# Fitting a minibinder to the strand edge of ribose 5-phosphate isomerase B

Let's begin with the surface that the binder covered. On our target, bacterial ribose 5-phosphate isomerase B, it centred on an exposed beta strand flanked by helices and loops. Methionine, valine and phenylalanine side chains formed a hydrophobic patch, with charged residues and histidines around its rim.

Here is the target: MIIPVASDHAGYEAKEKVKKILEDLDHMPVDFGTHSDESVDYPDYAIQVADKVDGGEHALGILVCGSGQGMCMTANKFKNVRAALVYDENSARMTRQHNNANVLCLPGRRLDNKELKKIITTWVDTEFDGGRHERRVNKIHDLTENK

And here is the starting design, a minibinder of 94 residues: QKNSKNLPVNLKVEGDVTSVGYHPKGDNVIFVVYMGKVPIMVTIKILLDGEEKQVEATDKNGNRWLITFKAKIELKSKQEVAVYTVKAELLSSN

Backbone model:
Amino acid sequence: MIIPVASDHAGYEAKEKVKKILEDLDHMPVDFGTHSDESVDYPDYAIQVADKVDGGEHALGILVCGSGQGMCMTANKFKNVRAALVYDENSARMTRQHNNANVLCLPGRRLDNKELKKIITTWVDTEFDGGRHERRVNKIHDLTENK
Amino acid sequence: QKNSKNLPVNLKVEGDVTSVGYHPKGDNVIFVVYMGKVPIMVTIKILLDGEEKQVEATDKNGNRWLITFKAKIELKSKQEVAVYTVKAELLSSN
Repeated sequence: MIIPVASDHAGYEAKEKVKKILEDLDHMPVDFGTHSDESVDYPDYAIQVADKVDGGEHALGILVCGSGQGMCMTANKFKNVRAALVYDENSARMTRQHNNANVLCLPGRRLDNKELKKIITTWVDTEFDGGRHERRVNKIHDLTENK
Repeated sequence: QKNSKNLPVNLKVEGDVTSVGYHPKGDNVIFVVYMGKVPIMVTIKILLDGEEKQVEATDKNGNRWLITFKAKIELKSKQEVAVYTVKAELLSSN
């Protein structure tokens, strides 16, 4: 699977680890920046991934910054994006299973390599459960359509 | 010159390119080149000595593109940076 990834400077090193983990899982990370640790503005990079998930070019995307908050807020401005800020494997699983999250937002400063590997592996391998969850996910979009 | 694996990267776009994704793999680089919403994926080996390579490709809508890649090393604040320039020019439309 081709997975667009992006970060700001605070998430740059964690994003490089994410790319390696995805490669080891036989996925292809495609990096939309930032490409160094020089200071940048996180919305400029969040939109690169969010736009491609929103348009349906890619099923899943990953965003990394220091806390994960701003990337998640920015991505959720896109109509078809369901971005989730994830701190652990269980929340990664649950947001896939129950919320059909299509953009993963990571607090790159707070996760060690072992945690990051567990989160990424679980998130890309977990399917949406459907059923009652589909009805609830549809309300996210239906109730906000004109906002 | 070493490959770009261990250098900071700067991607520049020209022509009709609106965004480019980057994935280095071994001696190759995979670029996902967007002209608006339409991507073309190109795998190339390109040296960081000012080398220029061109690829003709057809997107999923039948448009034919000439995609030009240029790669070099620049110094930025005394640090070597791998600079890639990716240009797309429409050759014909469907």

Every structure here was computed, and every effect on binding was judged from a model's assessment of the interface, with nothing measured.

At the start, the binder's second strand paired with the target's backbone at Asp31, while its third strand lay over the target's Met28, Val30 and Phe32. Each candidate was made from, and compared with, the best design so far, which I'll call the template. As we go, try calling each outcome yourself.

## 1. V9L + L11N + G21W + H23N

The binder's Val9 and Leu11 rested against the target's His35, and Gly21 grazed the target strand. Binder His23 lay against target Glu23, Met28 and Pro29, hydrogen bonding to the proline's backbone.

This candidate came out far behind in the prediction. Trp21 covered the hydrophobic patch, but the other new residues found no steady partners, the binder shifted, and its Tyr22 lost the backbone pairing with target Asp31. Perhaps the bulky tryptophan pried the strands apart, though no mutation was tested alone.

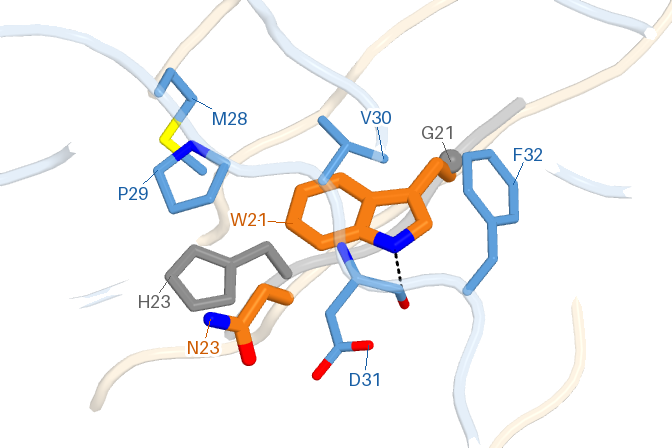
G21W and H23N beside target Met28 through Phe32, with the old binder laid onto the new pose, old side chains in gray, new ones in orange and target residues in blue. Only one of the repeated predictions is pictured each time, with dashes for its possible hydrogen bonds; a bond that most other predictions lack is treated as absent in the text.

## 2. K37R

Lys37, in a binder loop, formed a salt bridge with Asp51 on a target helix.

Arginine was predicted to stabilize the complex, and this candidate became the template. Arg37 bridged to the target's Asp54 as well as Asp51, and lay against Gly55. Its broad guanidinium group probably spanned the neighbouring carboxylates better than lysine's compact amine could.

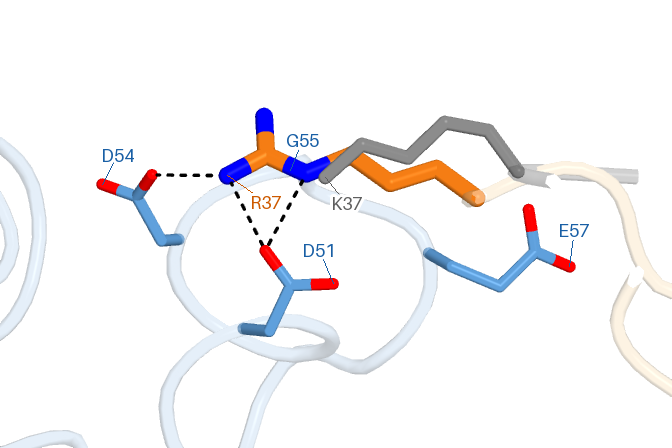
K37R with target Asp51, Asp54, Gly55 and Glu57.

## 3. G15S + H23S + R37K + M41V

On the binder, Gly15 sat in a loop without a steady partner, His23 and fourth-strand Met41 both touched target Met28, and Arg37 held the target's aspartates.

By the model, this combination was far less likely to bind. Ser23 kept only the hydrogen bond to target Pro29, Lys37 reached only Asp51, Val41 merely brushed the target, and Ser15 stayed unengaged. Thinner packing and reduced charge pairing plausibly added up.

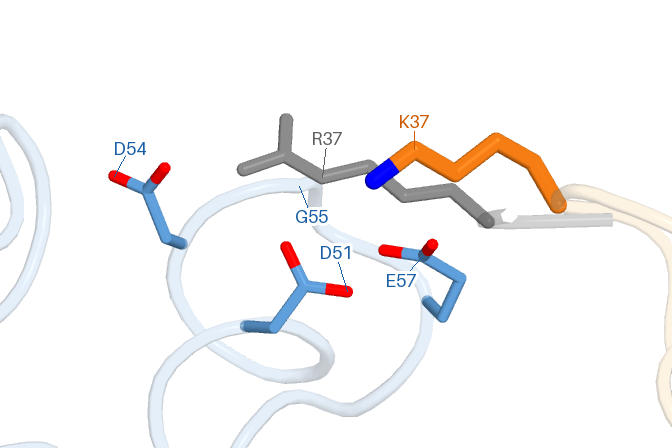
R37K with target Asp51, Asp54, Gly55 and Glu57.

## 4. V9T + L11F + Y22H + H23S

The binder's Val9, Leu11 and Tyr22 all met target His35. Tyr22 also supplied the backbone pairing, while His23 covered target Glu23, Met28 and Pro29.

The prediction put this candidate behind the template. Phe11 still met His35, but Thr9 hardly did, and His22 left it while preserving the pairing. Ser23 retained Met28 and the Pro29 hydrogen bond but lost its other packing. With the backbone links intact, I suspect the cost lay in side-chain contact.

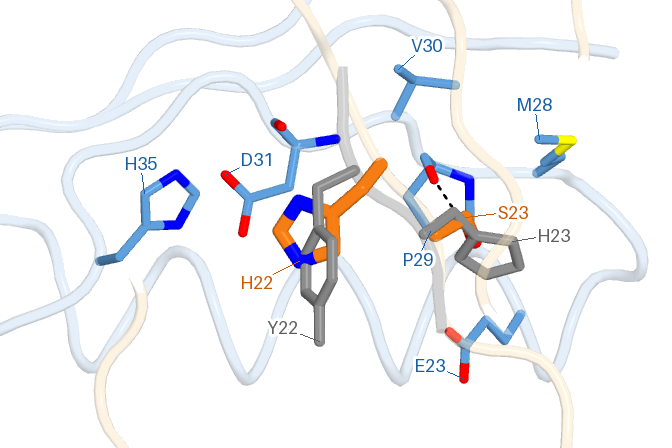
Y22H and H23S among target Glu23, Met28, Pro29, Asp31 and His35.

## 5. Y34I

From the binder's third strand, Tyr34 leaned on the target's Phe32 and Lys52 and hydrogen bonded to His58.

This single mutation was predicted to destabilize the complex severely. Ile34 kept Lys52 but reached neither Phe32 nor His58. Hydrophobic character alone was apparently insufficient where tyrosine had offered both a long, flat ring and a polar tip.

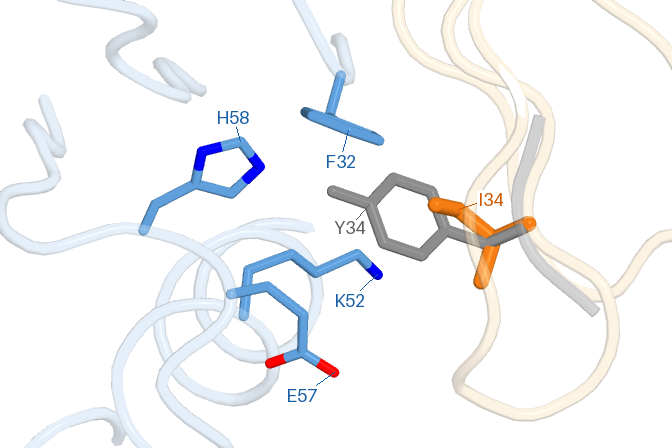
Y34I with target Phe32, Lys52, Glu57 and His58.

## 6. N10M + L11V + V20A + P24K

On the binder's first strand, Asn10 had no steady partner and Leu11 touched target His35. On the second, Val20 skimmed target Asp31 and Phe32, and Pro24 skimmed Glu23.

This candidate came out far ahead in the prediction and became the template, with Arg37 carried along. Met10 now lay against His35, which binder positions 9, 11 and 22 released. Tyr22 instead gained hydrogen bonds to target Lys19 and Asp31. Ala20 and Lys24 made only glancing contact, and binder Lys76 lost a salt bridge to target Glu38. The rearrangement around His35 may explain the gain, but the credit belongs to the set.

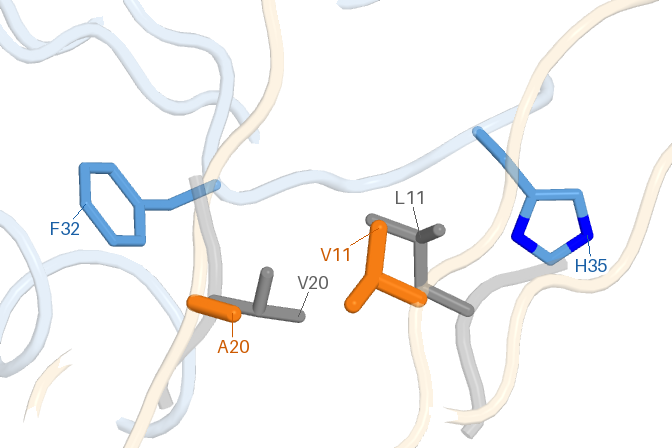
V20A and L11V with target Phe32 and His35.

## 7. M10T

Now consider the newly installed Met10 alone, resting against the target's His35.

Threonine left the design less likely to bind, by the model. Thr10 still touched His35, so the contacts alone didn't explain the drop. Methionine's longer, flexible side chain may have fitted the ring more closely.

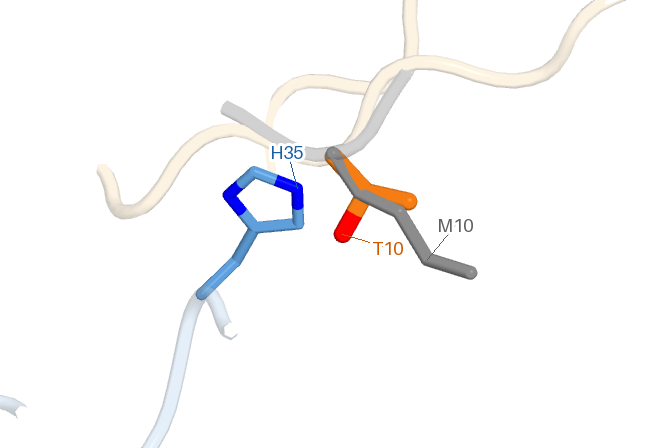
M10T beside target His35.

## 8. S19Y + H23V + S77H + V81Y

Binder Ser19 hydrogen bonded to target Lys52, and Ser77, in a loop, to target Glu38. His23 by now bonded to target Glu23 as well as Pro29, and seventh-strand Val81 touched His35.

Together these mutations fell far behind in the prediction. Tyr19 traded Lys52 for target Phe32 and Gln48, His77 kept Glu38, and Tyr81 moved to target Ser36. Val23 touched Met28 and Val30 but lost the histidine's hydrogen bonds. The new packing seemingly failed to repay the lost polar contacts.

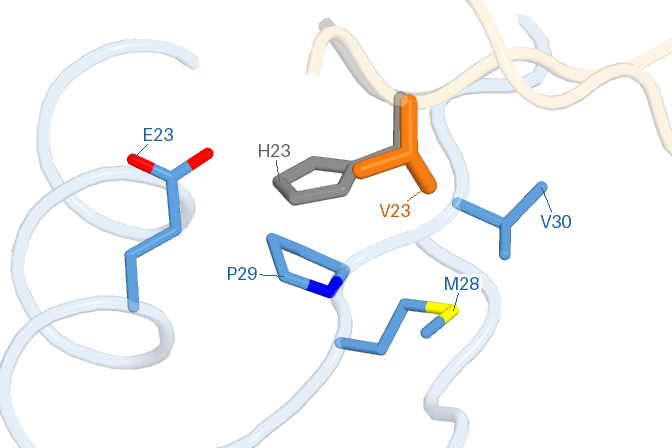
H23V with target Glu23, Met28, Pro29 and Val30.

## 9. A20E

Ala20, on the binder's pairing strand, only brushed the target's Phe32.

With glutamate there, the design was far less likely to bind, by the model, which could no longer place it with confidence. Valine and alanine had both been accommodated, so a longer, charged side chain was probably hard to house near the hydrophobic patch. Notice that a light contact didn't mean a free position.

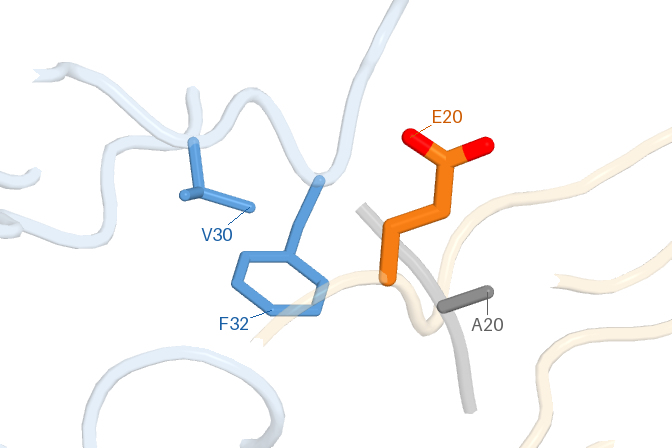
A20E near target Val30 and Phe32.

## 10. Y34V

In this template, binder Tyr34 still spanned the target's Phe32, Lys52 and His58.

Valine came out behind in the prediction. Like isoleucine, it kept only Lys52, and nearby, binder Ser19 switched its hydrogen bond from Lys52 to target Gln48. The penalty was milder than isoleucine's, though against a different template. Both results suggested a need for tyrosine's reach.

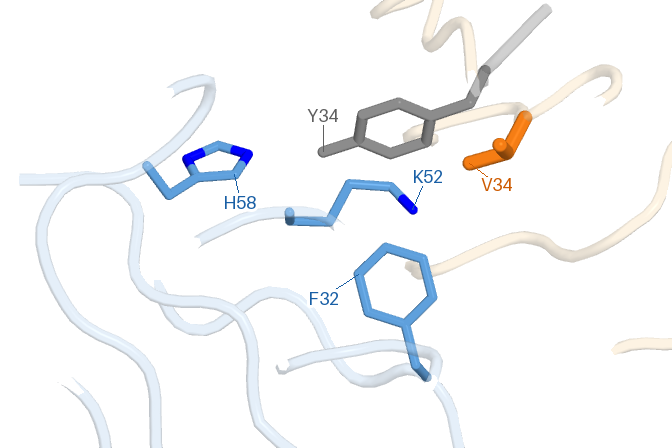
Y34V with target Phe32, Lys52 and His58.

## 11. M10I + S19Q + I30M + R37K

These mutations ranged across the interface. Binder Met10 touched target His35, Ser19 bonded to Lys52, Ile30 met Met28, and Arg37 paired with Asp51 and Asp54.

The predicted destabilization was large, and the binder's placement was too uncertain for reading contacts. Returning to lysine probably contributed, given candidate 2, but I can't separate it from the rest.

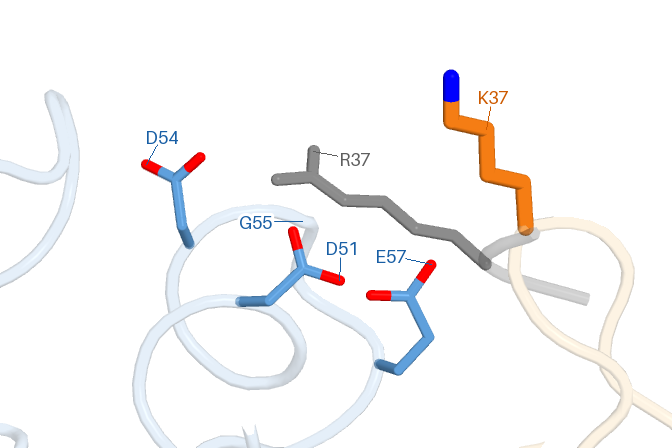
R37K with target Asp51, Asp54, Gly55 and Glu57, the variant laid onto the template's pose.

## 12. A20K + H23Y + K24R + P39V

Of these binder residues, only His23 was closely engaged, with target Glu23, Met28 and Pro29. Ala20, Lys24 and Pro39 grazed target Phe32, Glu23 and Glu57, respectively.

The model judged this candidate much less likely to bind and settled on no reliable arrangement. A long, charged residue at position 20 echoed candidate 9, although replacing His23 could have mattered just as much.

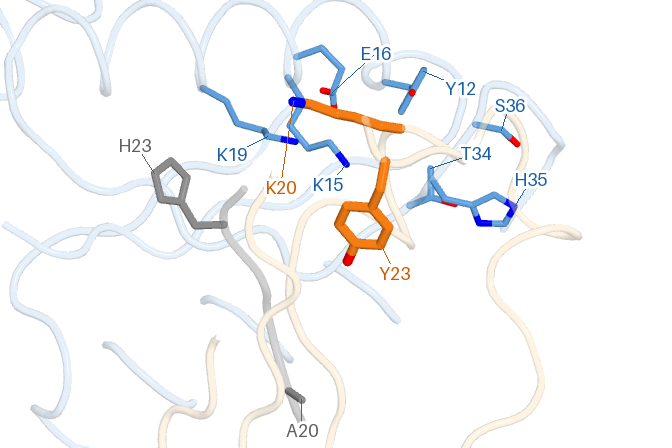
H23Y and A20K with target Tyr12, Lys15, Glu16, Lys19 and His35, the variant laid onto the template's pose.

## 13. S19E + K24Q + Y34Q + S77T

The binder's Ser19, Tyr34 and Ser77 hydrogen bonded to the target's Lys52, His58 and Glu38, respectively, while Lys24 skimmed Glu23.

Here the prediction fell far behind the template's, with no trustworthy placement. You might have expected Glu19 to pair with target Lys52, but we couldn't tell whether it did. Losing the Tyr34 ring was a likely contributor, given the single mutations there.

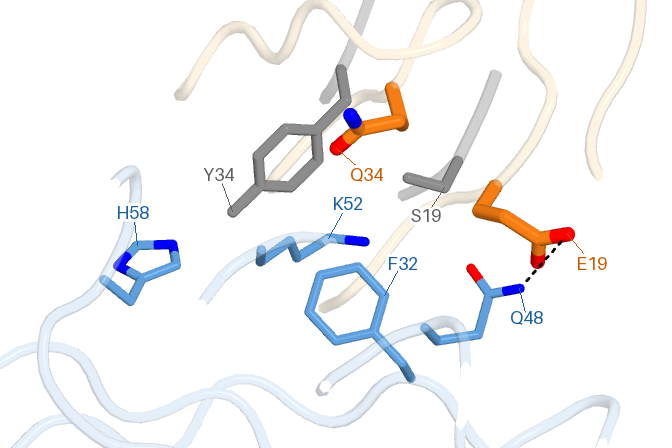
Y34Q and S19E with target Phe32, Gln48, Lys52 and His58.

## 14. V81A

The binder's Val81 shared the target's His35 with Met10.

Alanine came out about level in the prediction, and the template kept valine. Ala81 scarcely reached His35, while binder Ser77 gained packing against target Glu38. Either the valine's contact was worth little or that adjustment offset its loss.

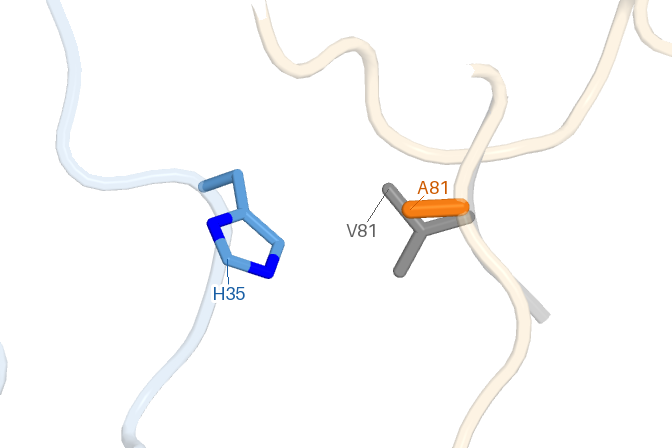
V81A beside target His35.

## 15. Y22A + R37H + Q79M + V81L

Binder Tyr22 bonded to target Lys19 and Asp31, and Arg37 to the helix aspartates. Gln79 grazed target Ser36, and Val81 touched His35.

This set was predicted to destabilize the complex. Ala22 kept only the backbone pairing, and His37 hydrogen bonded to target Glu57 but made no salt bridge. Met79 settled against Ser36, while Leu81 hardly met His35. The polar losses at positions 22 and 37 seemed the likeliest cause.

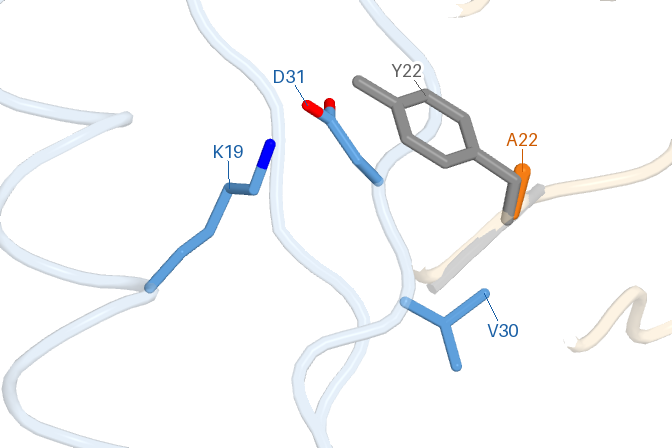
Y22A with target Lys19, Val30 and Asp31.

## 16. V9S + G21M + K76L + S77K

The binder's Val9 and Lys76 lightly touched target His35, Gly21 skimmed Val30 through Phe32, and Ser77 bonded to Glu38.

Binding became far less likely, by the model, and no dependable complex emerged. As in candidate 1, a large side chain had replaced Gly21, hinting that the strands needed room to approach. Both times, however, other mutations came along.

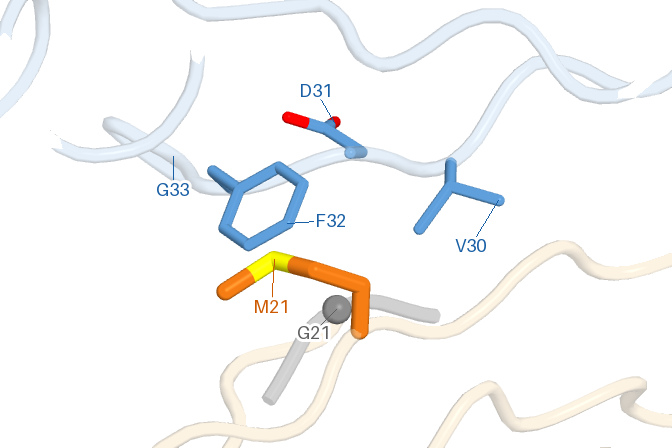
G21M with target Val30, Asp31, Phe32 and Gly33.

## 17. Y22R

Binder Tyr22 used its backbone to pair with target Asp31, and its side chain to bond with Asp31 and Lys19.

Arginine landed behind the template in the prediction. It preserved the pairing, but lost Lys19 and formed no salt bridge with Asp31. A neutral hydroxyl, able to donate and accept hydrogen bonds, probably suited these oppositely charged neighbours better than a positive charge did.

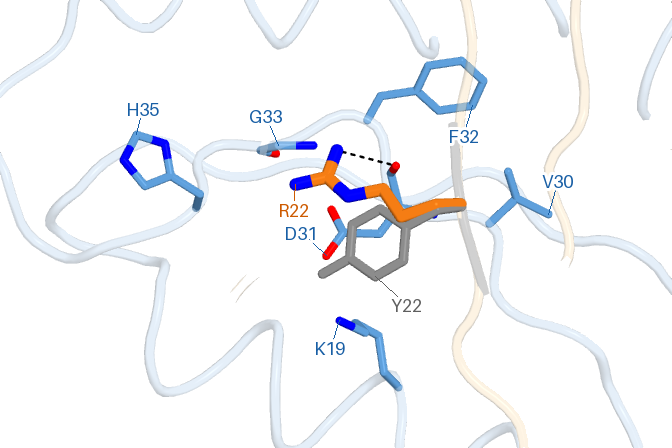
Y22R among target Lys19, Val30, Asp31, Phe32 and His35.

## 18. I30W

Ile30, on the binder's third strand, rested against the target's Met28.

Tryptophan was predicted to destabilize the complex and was not kept. It touched the same methionine and found no new partner, so the contacts gave no clear explanation. The rigid ring may simply have fitted less comfortably.

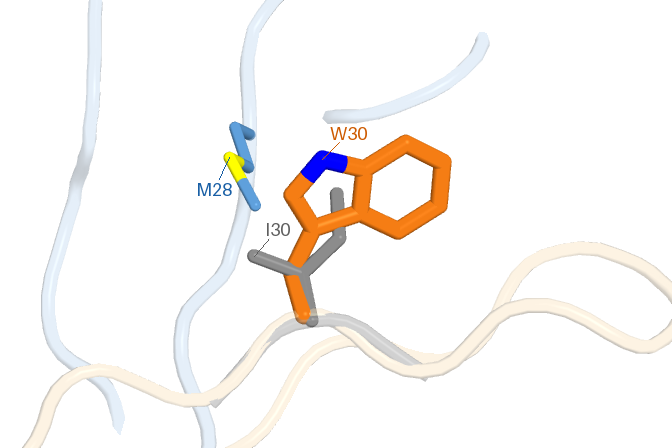
I30W beside target Met28.

## What this target wants from a binder

The best design overall was candidate 6, carrying N10M + L11V + V20A + P24K + K37R. It came out far ahead of the start in the prediction, with a confidently modelled interface.

Its sequence was: QKNSKNLPVMVKVEGDVTSAGYHKKGDNVIFVVYMGRVPIMVTIKILLDGEEKQVEATDKNGNRWLITFKAKIELKSKQEVAVYTVKAELLSSN

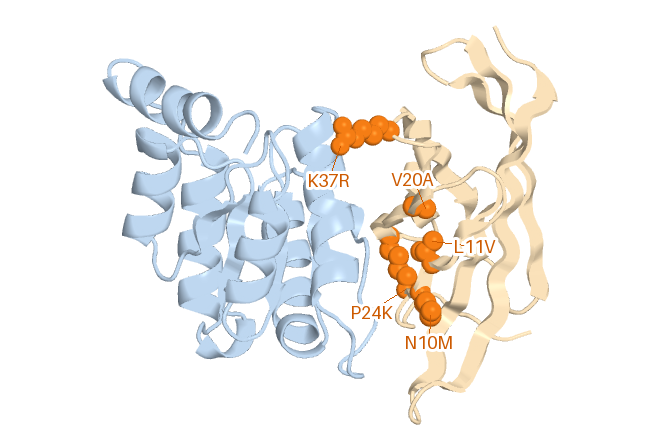
The whole final complex, with the target in pale blue, the binder in pale orange and side chains that differ from the start as orange spheres.

So what should you take home? The predictions favored a binder strand paired with the target's backbone at Asp31, with Tyr22 linking target Lys19 and Asp31. They favored tyrosine at binder position 34 to span Phe32, Lys52 and His58, and arginine at 37 for Asp51 and Asp54. For packing, they preferred methionine to threonine at 10, against His35, and isoleucine to tryptophan at 30, against Met28. Binder Gly21, His23 and Ser19 also looked worth keeping, though they were only ever changed in combinations, while position 81 tolerated alanine.

The predictions disfavored charge at binder position 20, short aliphatic residues at 34, arginine at 22 and, less certainly, bulk at 21. In short, they favored small residues where the strands came close, and side chains that combined packing with well-matched polar groups around the rim.